Substitutions in a minibinder against a Burkholderiales RNA pyrophosphohydrolase

The starting design was a 79-residue minibinder with three helices, directed at an RNA pyrophosphohydrolase from Burkholderiales. Every structure and binding effect described here was computed, and none was measured.

Target sequence: MDMMKTTSCGVLVLDPAGELLLCHATGSRYWDIPKGGVAGSEAGPQAAVREAREECGLRLEANELLDLGRFDYLRHKELLLYAVLMERFDTRQCVCVSTYVDRQGRVRPEMDAFRWAPFDDLQARCAPSLSSVLTGHLSLSSLLDDLLRAGKPKPAVFAFDATGKA

Starting design: MRRRRRGDYLDEYSEDQLEKLRDLLLKIMEQNGLDPSDLDEAGEMLYKETSDNSEDLNPGLDEEEFVDLMANLYRIFRR

Modelled complex:
Amino acid sequence: MDMMKTTSCGVLVLDPAGELLLCHATGSRYWDIPKGGVAGSEAGPQAAVREAREECGLRLEANELLDLGRFDYLRHKELLLYAVLMERFDTRQCVCVSTYVDRQGRVRPEMDAFRWAPFDDLQARCAPSLSSVLTGHLSLSSLLDDLLRAGKPKPAVFAFDATGKA
Amino acid sequence: MRRRRRGDYLDEYSEDQLEKLRDLLLKIMEQNGLDPSDLDEAGEMLYKETSDNSEDLNPGLDEEEFVDLMANLYRIFRR
């Protein structure tokens, strides 16, 4: 097996009160952020936008994202992370349209739940590899301060209705 | 419809055990030239090894349940 690094791209969606949007990967112990690998020849911001749309239903534009850079994440895997400050929204509006087929042939969503989590709750909710990046290699409070200075929180725009229709 | 046992099967494992299972699954796939389409086979092979060696890595799951868990660990790892 080749030891080459792979890359996932993700978006940190913050609200003004110091909470982060989390999504729950179906079957996981832990909560995650909207993220995934690069498709085709897309750049990092485009992959992050696509993953946010597919995994939580948010319509974002690449030029709305703050580039946080690259982080070591897992052995042989790195993250490219982006951030956006949004007005708080009801996470029941989030929809995952990305699916997989389980071993029993049933179609399942990749993400099955969504929540806001305070920054100090992330170590309890996220996998240690992710929480190390989010709380060990980033200062989310400093990031929030920077985003607030840069502009107003953006209102959420959702790509799908509650049933997943565009 | 059956009521789920206390918690998900994941609740029966420590974080260290799940990480070890993931690493063992990836190692078996590498050593045997298996790709994602062979994931059931890889899970079955690991089930045999954990049944032989360690109660900590298989707290009473049957083969089908264990292979389901391995498939979920792999899918989540790819994220």

The binder met the target mainly through its third helix and C-terminus. One end of that helix gathered around target R103, the other reached target Y100, E110 and L74, and the terminal R79 lay among target D32, K35 and E55. The binder's N-terminal loop ran beside target S28 and R29, while its first helix touched target P128. Each variant was built on, and compared with, the best design so far, called the working design.

(1) It was through L10E that the binder was first modified, and its predicted affinity held steady. In the N-terminal loop, leucine had rested against target S28 and R29, with a backbone hydrogen bond to R29. Glutamate kept these contacts and added a side-chain hydrogen bond to the R29 backbone, a gain perhaps offset by the cost of taking a charge out of water. The substitution was not retained.

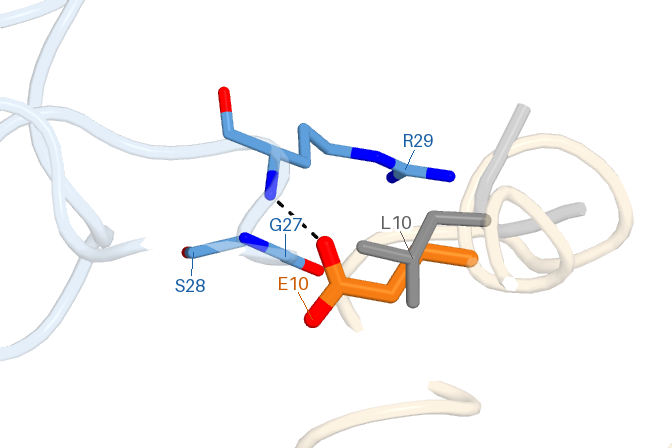
L10E is shown beside target G27, S28 and R29, with the old side chain gray, the new one orange and target residues blue, as in all close-ups. Dashes in these pictures mark polar contacts in a single prediction; the description keeps to bonds found in a majority of the models.

(2) Engineered into the working design, E30H was predicted to preserve binding. This first-helix glutamate had only grazed target M1, and histidine made no lasting contact. There was apparently little to lose here, and the working design stood.

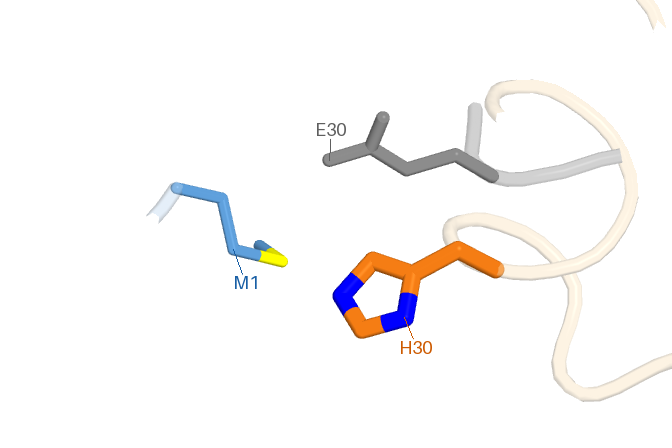
E30H is shown with target M1.

(3) E30L was examined next, and the prediction was no real change in binding. Leucine brushed target M1 as lightly as glutamate had, so a hydrophobic side chain seemed to find little to bury itself against. It too was set aside.

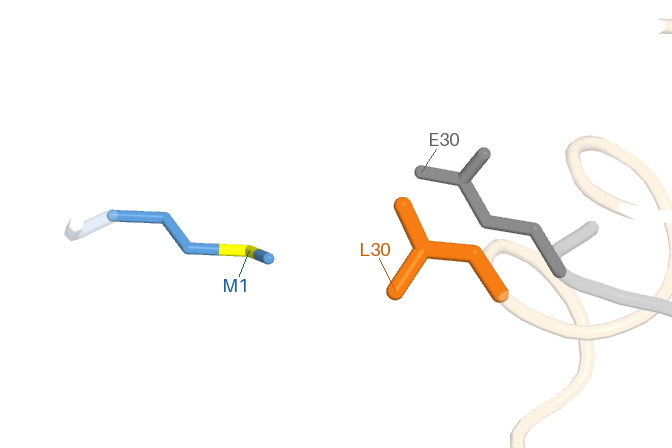
E30L is shown with target M1.

(4) The binder was then modified through N72F, and its predicted affinity rose. Asparagine, on the third helix, had made only glancing contact with target Y100. Phenylalanine lay against target G27 and S28, while binder I76 lost its contact with S28. Glycine and serine leave the loop backbone exposed, and a broad, flat ring plausibly covered it well. N72F entered the working design.

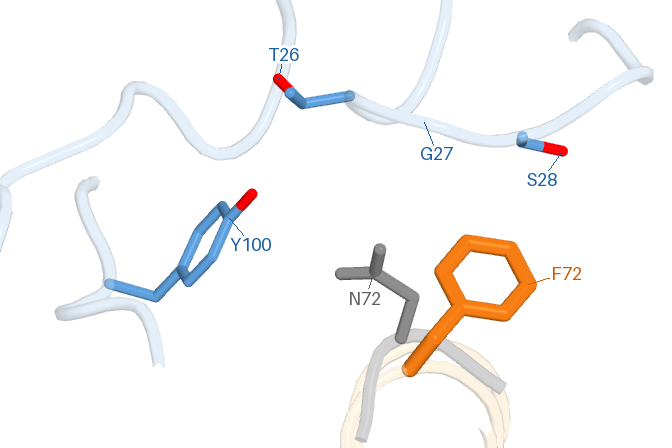
N72F is shown with target T26, G27, S28 and Y100.

(5) Introduced into this new working design, V67L tightened modelled binding. Both side chains leaned on target R103 from the third helix. Neighbouring binder D68 gave up its close packing with R103 and gained a hydrogen bond to target Q104. The longer leucine may have fitted the arginine's aliphatic stem better, and it also favors a helix more than valine does. It was carried forward.

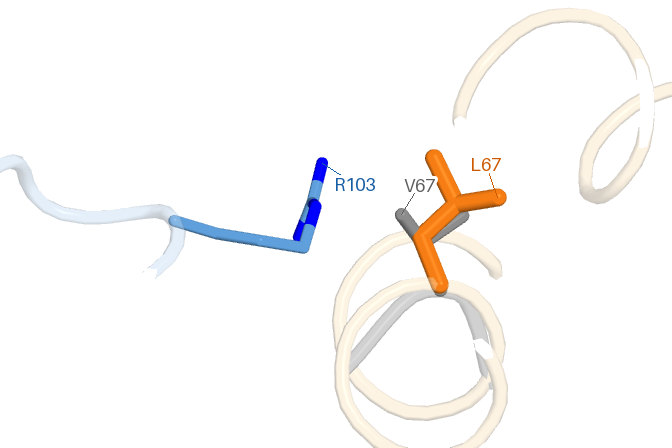
V67L is shown with target R103.

(6) D8N+L10E+E30W came next, and was predicted to enhance binding. The binder settled into a somewhat different position. Its N8 skimmed target R29, where aspartate had made no stable contact, and its W30 lost the contact that glutamate had by then made with target M3. Binder E10 lay along target S28, R29 and Y30, hydrogen bonding to S28 and the R29 backbone. Elsewhere, binder D11 formed a salt bridge with target R29, binder E15 left target Y30 to hydrogen bond with S129, and binder E64 lost a backbone hydrogen bond to target R103. The new polar network may explain the gain, but no single substitution could be credited, and L10E alone had earlier been neutral. All three were kept.

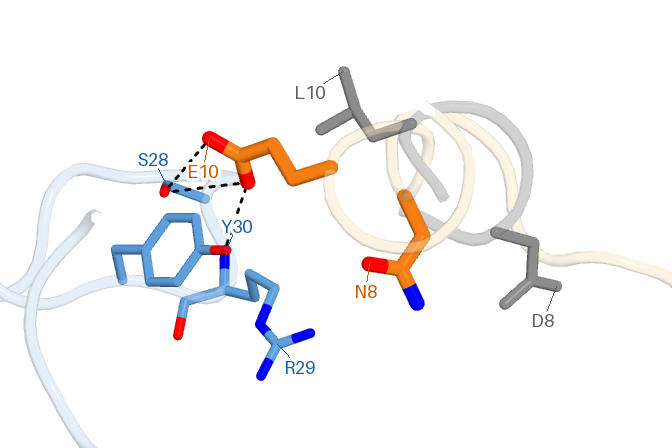
L10E and D8N are shown with target S28, R29 and Y30, the old binder laid onto the new pose.

(7) With E10Q, the binder's computed affinity stayed about level. Glutamine lost the hydrogen bond to target S28 and the contact with Y30, but still lay against S28 and R29 and bonded to the R29 backbone. Binder L26 also came to touch target M3. A negative charge at position 10 thus appeared dispensable, although glutamate stayed in the working design.

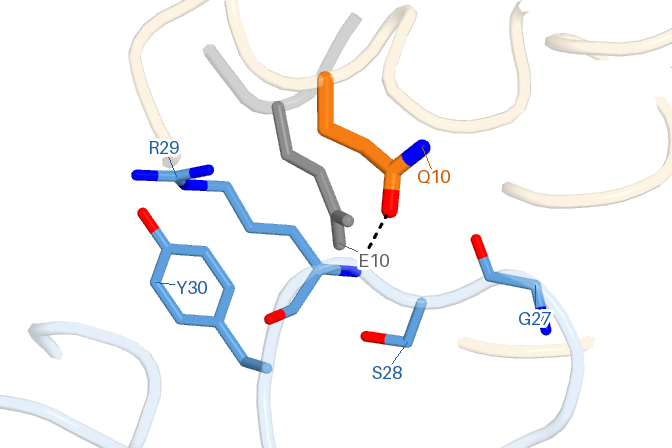
E10Q is shown with target G27, S28, R29 and Y30.

(8) Placed in the working design, R79D was predicted to loosen binding greatly. The terminal arginine had formed salt bridges with target D32 and E55, hydrogen bonded to the I33 backbone and rested on M111, while its own backbone bonded to target S8 and K35. The variant could not be placed reliably on the target. Aspartate would bring a short, negative side chain toward acidic partners, and the nearby positive K35 presumably could not compensate. Arginine was retained.

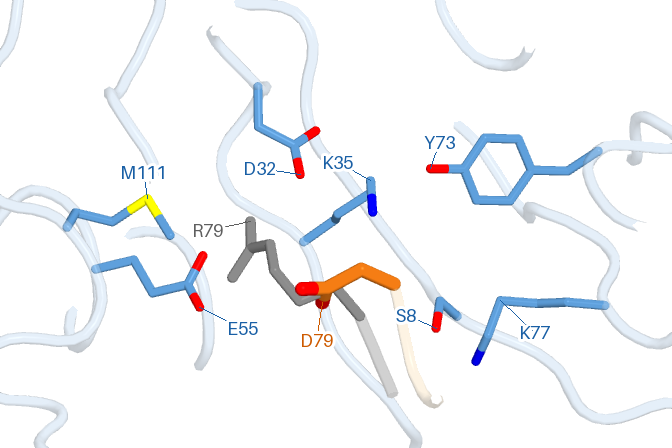
R79D is laid onto the earlier design's pose, with target S8, D32, K35, E55, Y73, K77 and M111.

(9) For E10D, the prediction was essentially unchanged binding. The shorter acid kept the hydrogen bonds to target S28 and the R29 backbone but no longer reached Y30. Binder N8 settled against target S28 and R29, and binder Y9 made a backbone hydrogen bond with target G27, while binder D11 lost its salt bridge. The loop seemed able to trade one set of contacts for another, and E10D was not adopted.

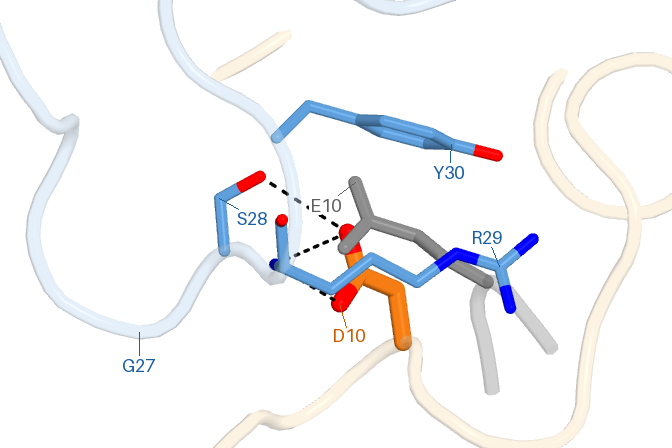
E10D is shown with target G27, S28, R29 and Y30.

(10) The binder was next altered by R75A, and its predicted affinity fell sharply. From the third helix, this arginine had hydrogen bonded to the backbone of target T26, lain against Y100 and E110, and formed a salt bridge with E110. With alanine, no dependable model of the complex emerged. A methyl group offers neither the reach nor the charge for these interactions, which suggested that binder R75 was an anchor. The variant was discarded.

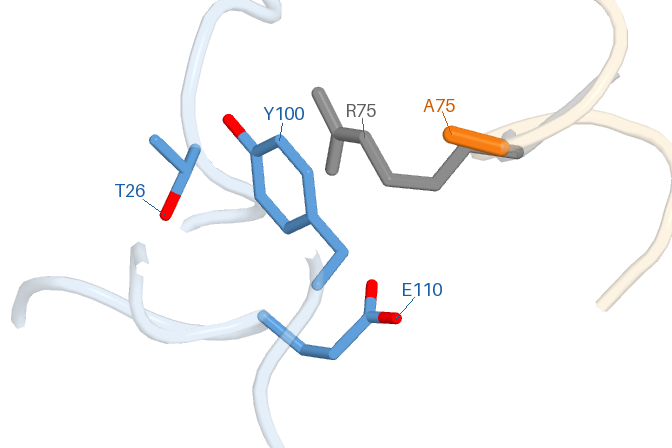
R75A is laid onto the earlier design's pose, with target T26, Y100 and E110.

(11) Engineered together into the working design, E19Q+L21F+F72V weakened modelled binding severely. On the first helix, E19 had touched target L74 and R75 and hydrogen bonded to the latter's backbone, whereas glutamine made no lasting contact. Position 21 stayed off the target with either side chain. Valine at 72 still met target G27 and S28, though with less surface to offer than a ring. Binder E15 moved from target S129 to Y30 and P128, and binder E10 lost touch with Y30. The loss could not be assigned to one substitution, and none was kept.

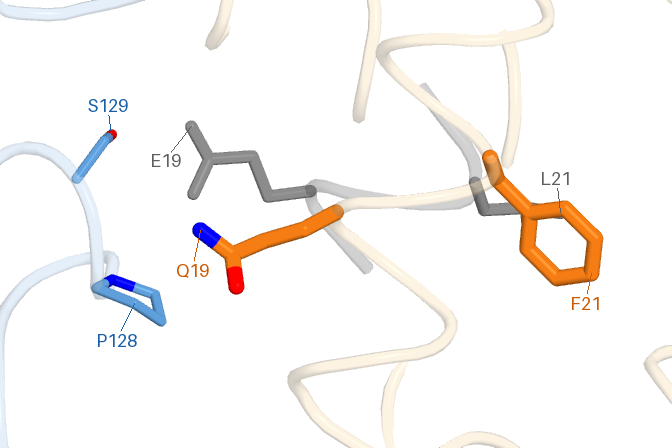
E19Q and L21F are shown with target P128 and S129, the old binder laid onto the new pose.

(12) D11T was then assessed, and predicted binding hardly moved. Threonine replaced this loop residue's salt bridge to target R29 with simple packing against the same arginine. The ion pair may have been worth little, as is common where water competes for the charges. The working design kept aspartate.

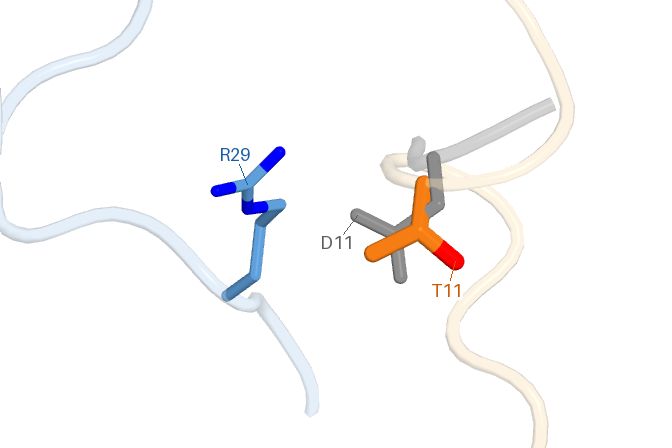
D11T is shown with target R29.

(13) When the binder was modified through E10L+E64N+R79E, its predicted affinity dropped steeply. No trustworthy placement was found, so only the former contacts could be read. The substitutions removed the side chains that had hydrogen bonded to the target's S28–R29 loop, paired with target R103, and bridged to target D32 and E55, respectively. Charge reversal at 79 was the likeliest cause, given the result with R79D and the earlier tolerance of leucine at 10, but it was not isolated here. The set was rejected.

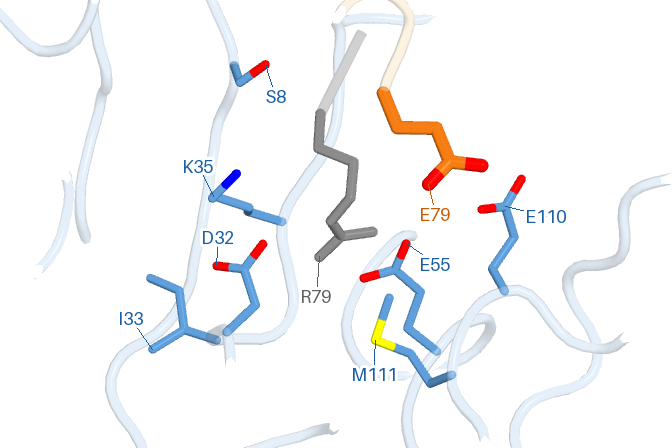
R79E is laid onto the earlier design's pose, with target S8, D32, I33, K35, E55, E110 and M111.

(14) Built into the working design, D68N was expected to leave binding much as it was. On the third helix, a salt bridge to target R103 became a hydrogen bond, and binder L26 gained contact with target M3. With binder D40 and E64 also paired with R103, a neutral partner at 68 was probably sufficient. The substitution was not carried forward.

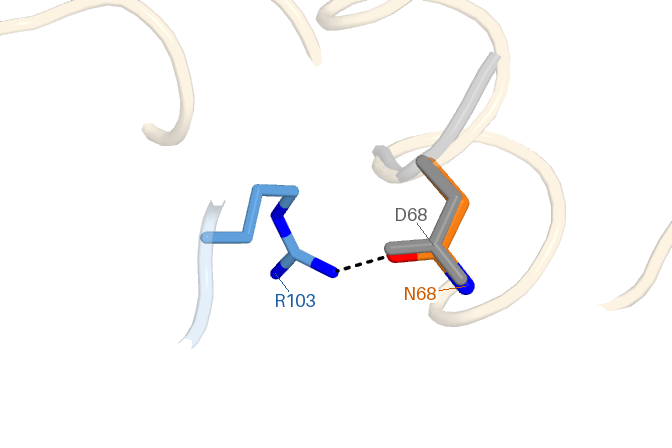
D68N is shown with target R103.

(15) D11N+A71V+F72V followed, and the prediction was much weaker binding. Asparagine at 11 only grazed target R29 in place of the salt bridge, V71 touched target R103 as alanine had, and V72 met target G27 and S28. The binder moved on the target, losing the bonds from its E15 to target S129 and the contact from its E10 to target Y30. It gained contacts from W30 to target M3, from E64 to R103, and from its R75 to the E110 backbone. Since D11T had been tolerated, suspicion fell on the adjacent valines, which might have disturbed how the helix sat. The working design was unchanged.

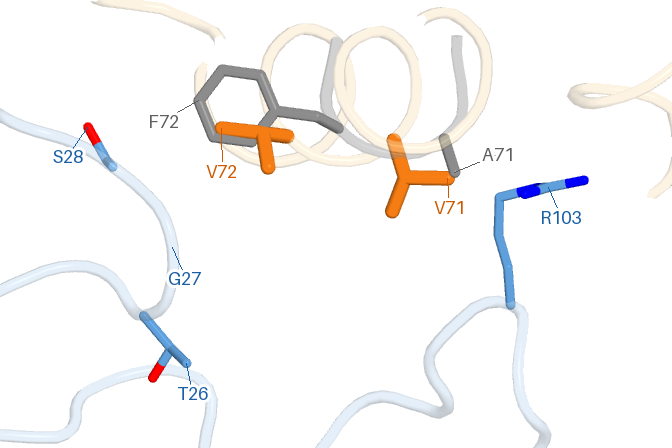
F72V and A71V are shown with target T26, G27, S28 and R103.

(16) It was through D23N+F72I+R78Y that the binder was next changed, and its computed affinity declined sharply. First-helix D23 had touched target M3 and formed a salt bridge with target R75, and asparagine did neither. Isoleucine at 72 met target G27 and S28, and tyrosine at 78 kept the backbone hydrogen bond to target K77. Binder E15 again lost target S129, despite new backbone bonds to target R29 and K77. Like variants 11 and 15, this one put a β-branched residue in place of F72, a suggestive pattern, although other substitutions were present each time. It was not retained.

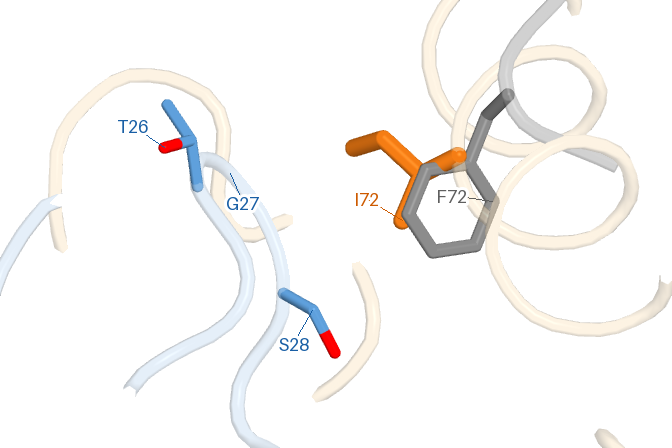
F72I is shown with target T26, G27 and S28.

(17) Introduced into the working design, G7D was predicted to preserve binding. Glycine in the N-terminal loop had made no stable contact, and aspartate merely brushed target G27. The position appeared peripheral, and glycine remained.

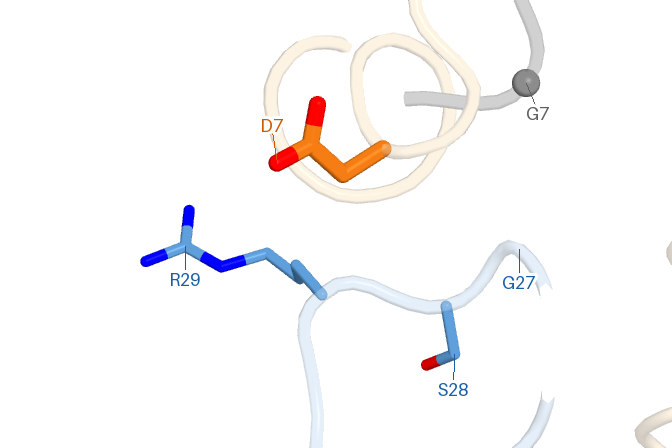
G7D is shown with target G27, S28 and R29, the old binder laid onto the new pose.

The best design overall was variant 6, which carried D8N+L10E+E30W+V67L+N72F. It was predicted to bind far better than the starting design, and its interface was modelled with confidence.

Final design: MRRRRRGNYEDEYSEDQLEKLRDLLLKIMWQNGLDPSDLDEAGEMLYKETSDNSEDLNPGLDEEEFLDLMAFLYRIFRR

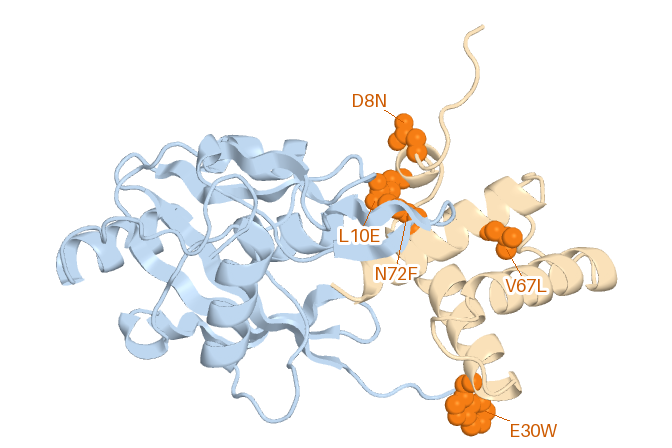
The final complex is shown with the target pale blue, the binder pale orange and the side chains that differ from the start as orange spheres.

The predictions favored a binder anchored by long, positive side chains, with R75 reaching target T26, Y100 and E110, and R79 reaching target D32 and E55. They also favored an aromatic ring at binder position 72 against target G27 and S28, and leucine over valine at 67 against target R103. Acidic partners surrounded that arginine, although the one at 68 could be neutral. Binder E15, E19 and D23 made polar contacts with target S129 and R75, and seemed worth keeping, though none was tested alone. Binder positions 7, 10, 11 and 30 tolerated the single substitutions tried. What the predictions argued against was an acid at 79, truncation at 75 and, less certainly, valine or isoleucine at 72.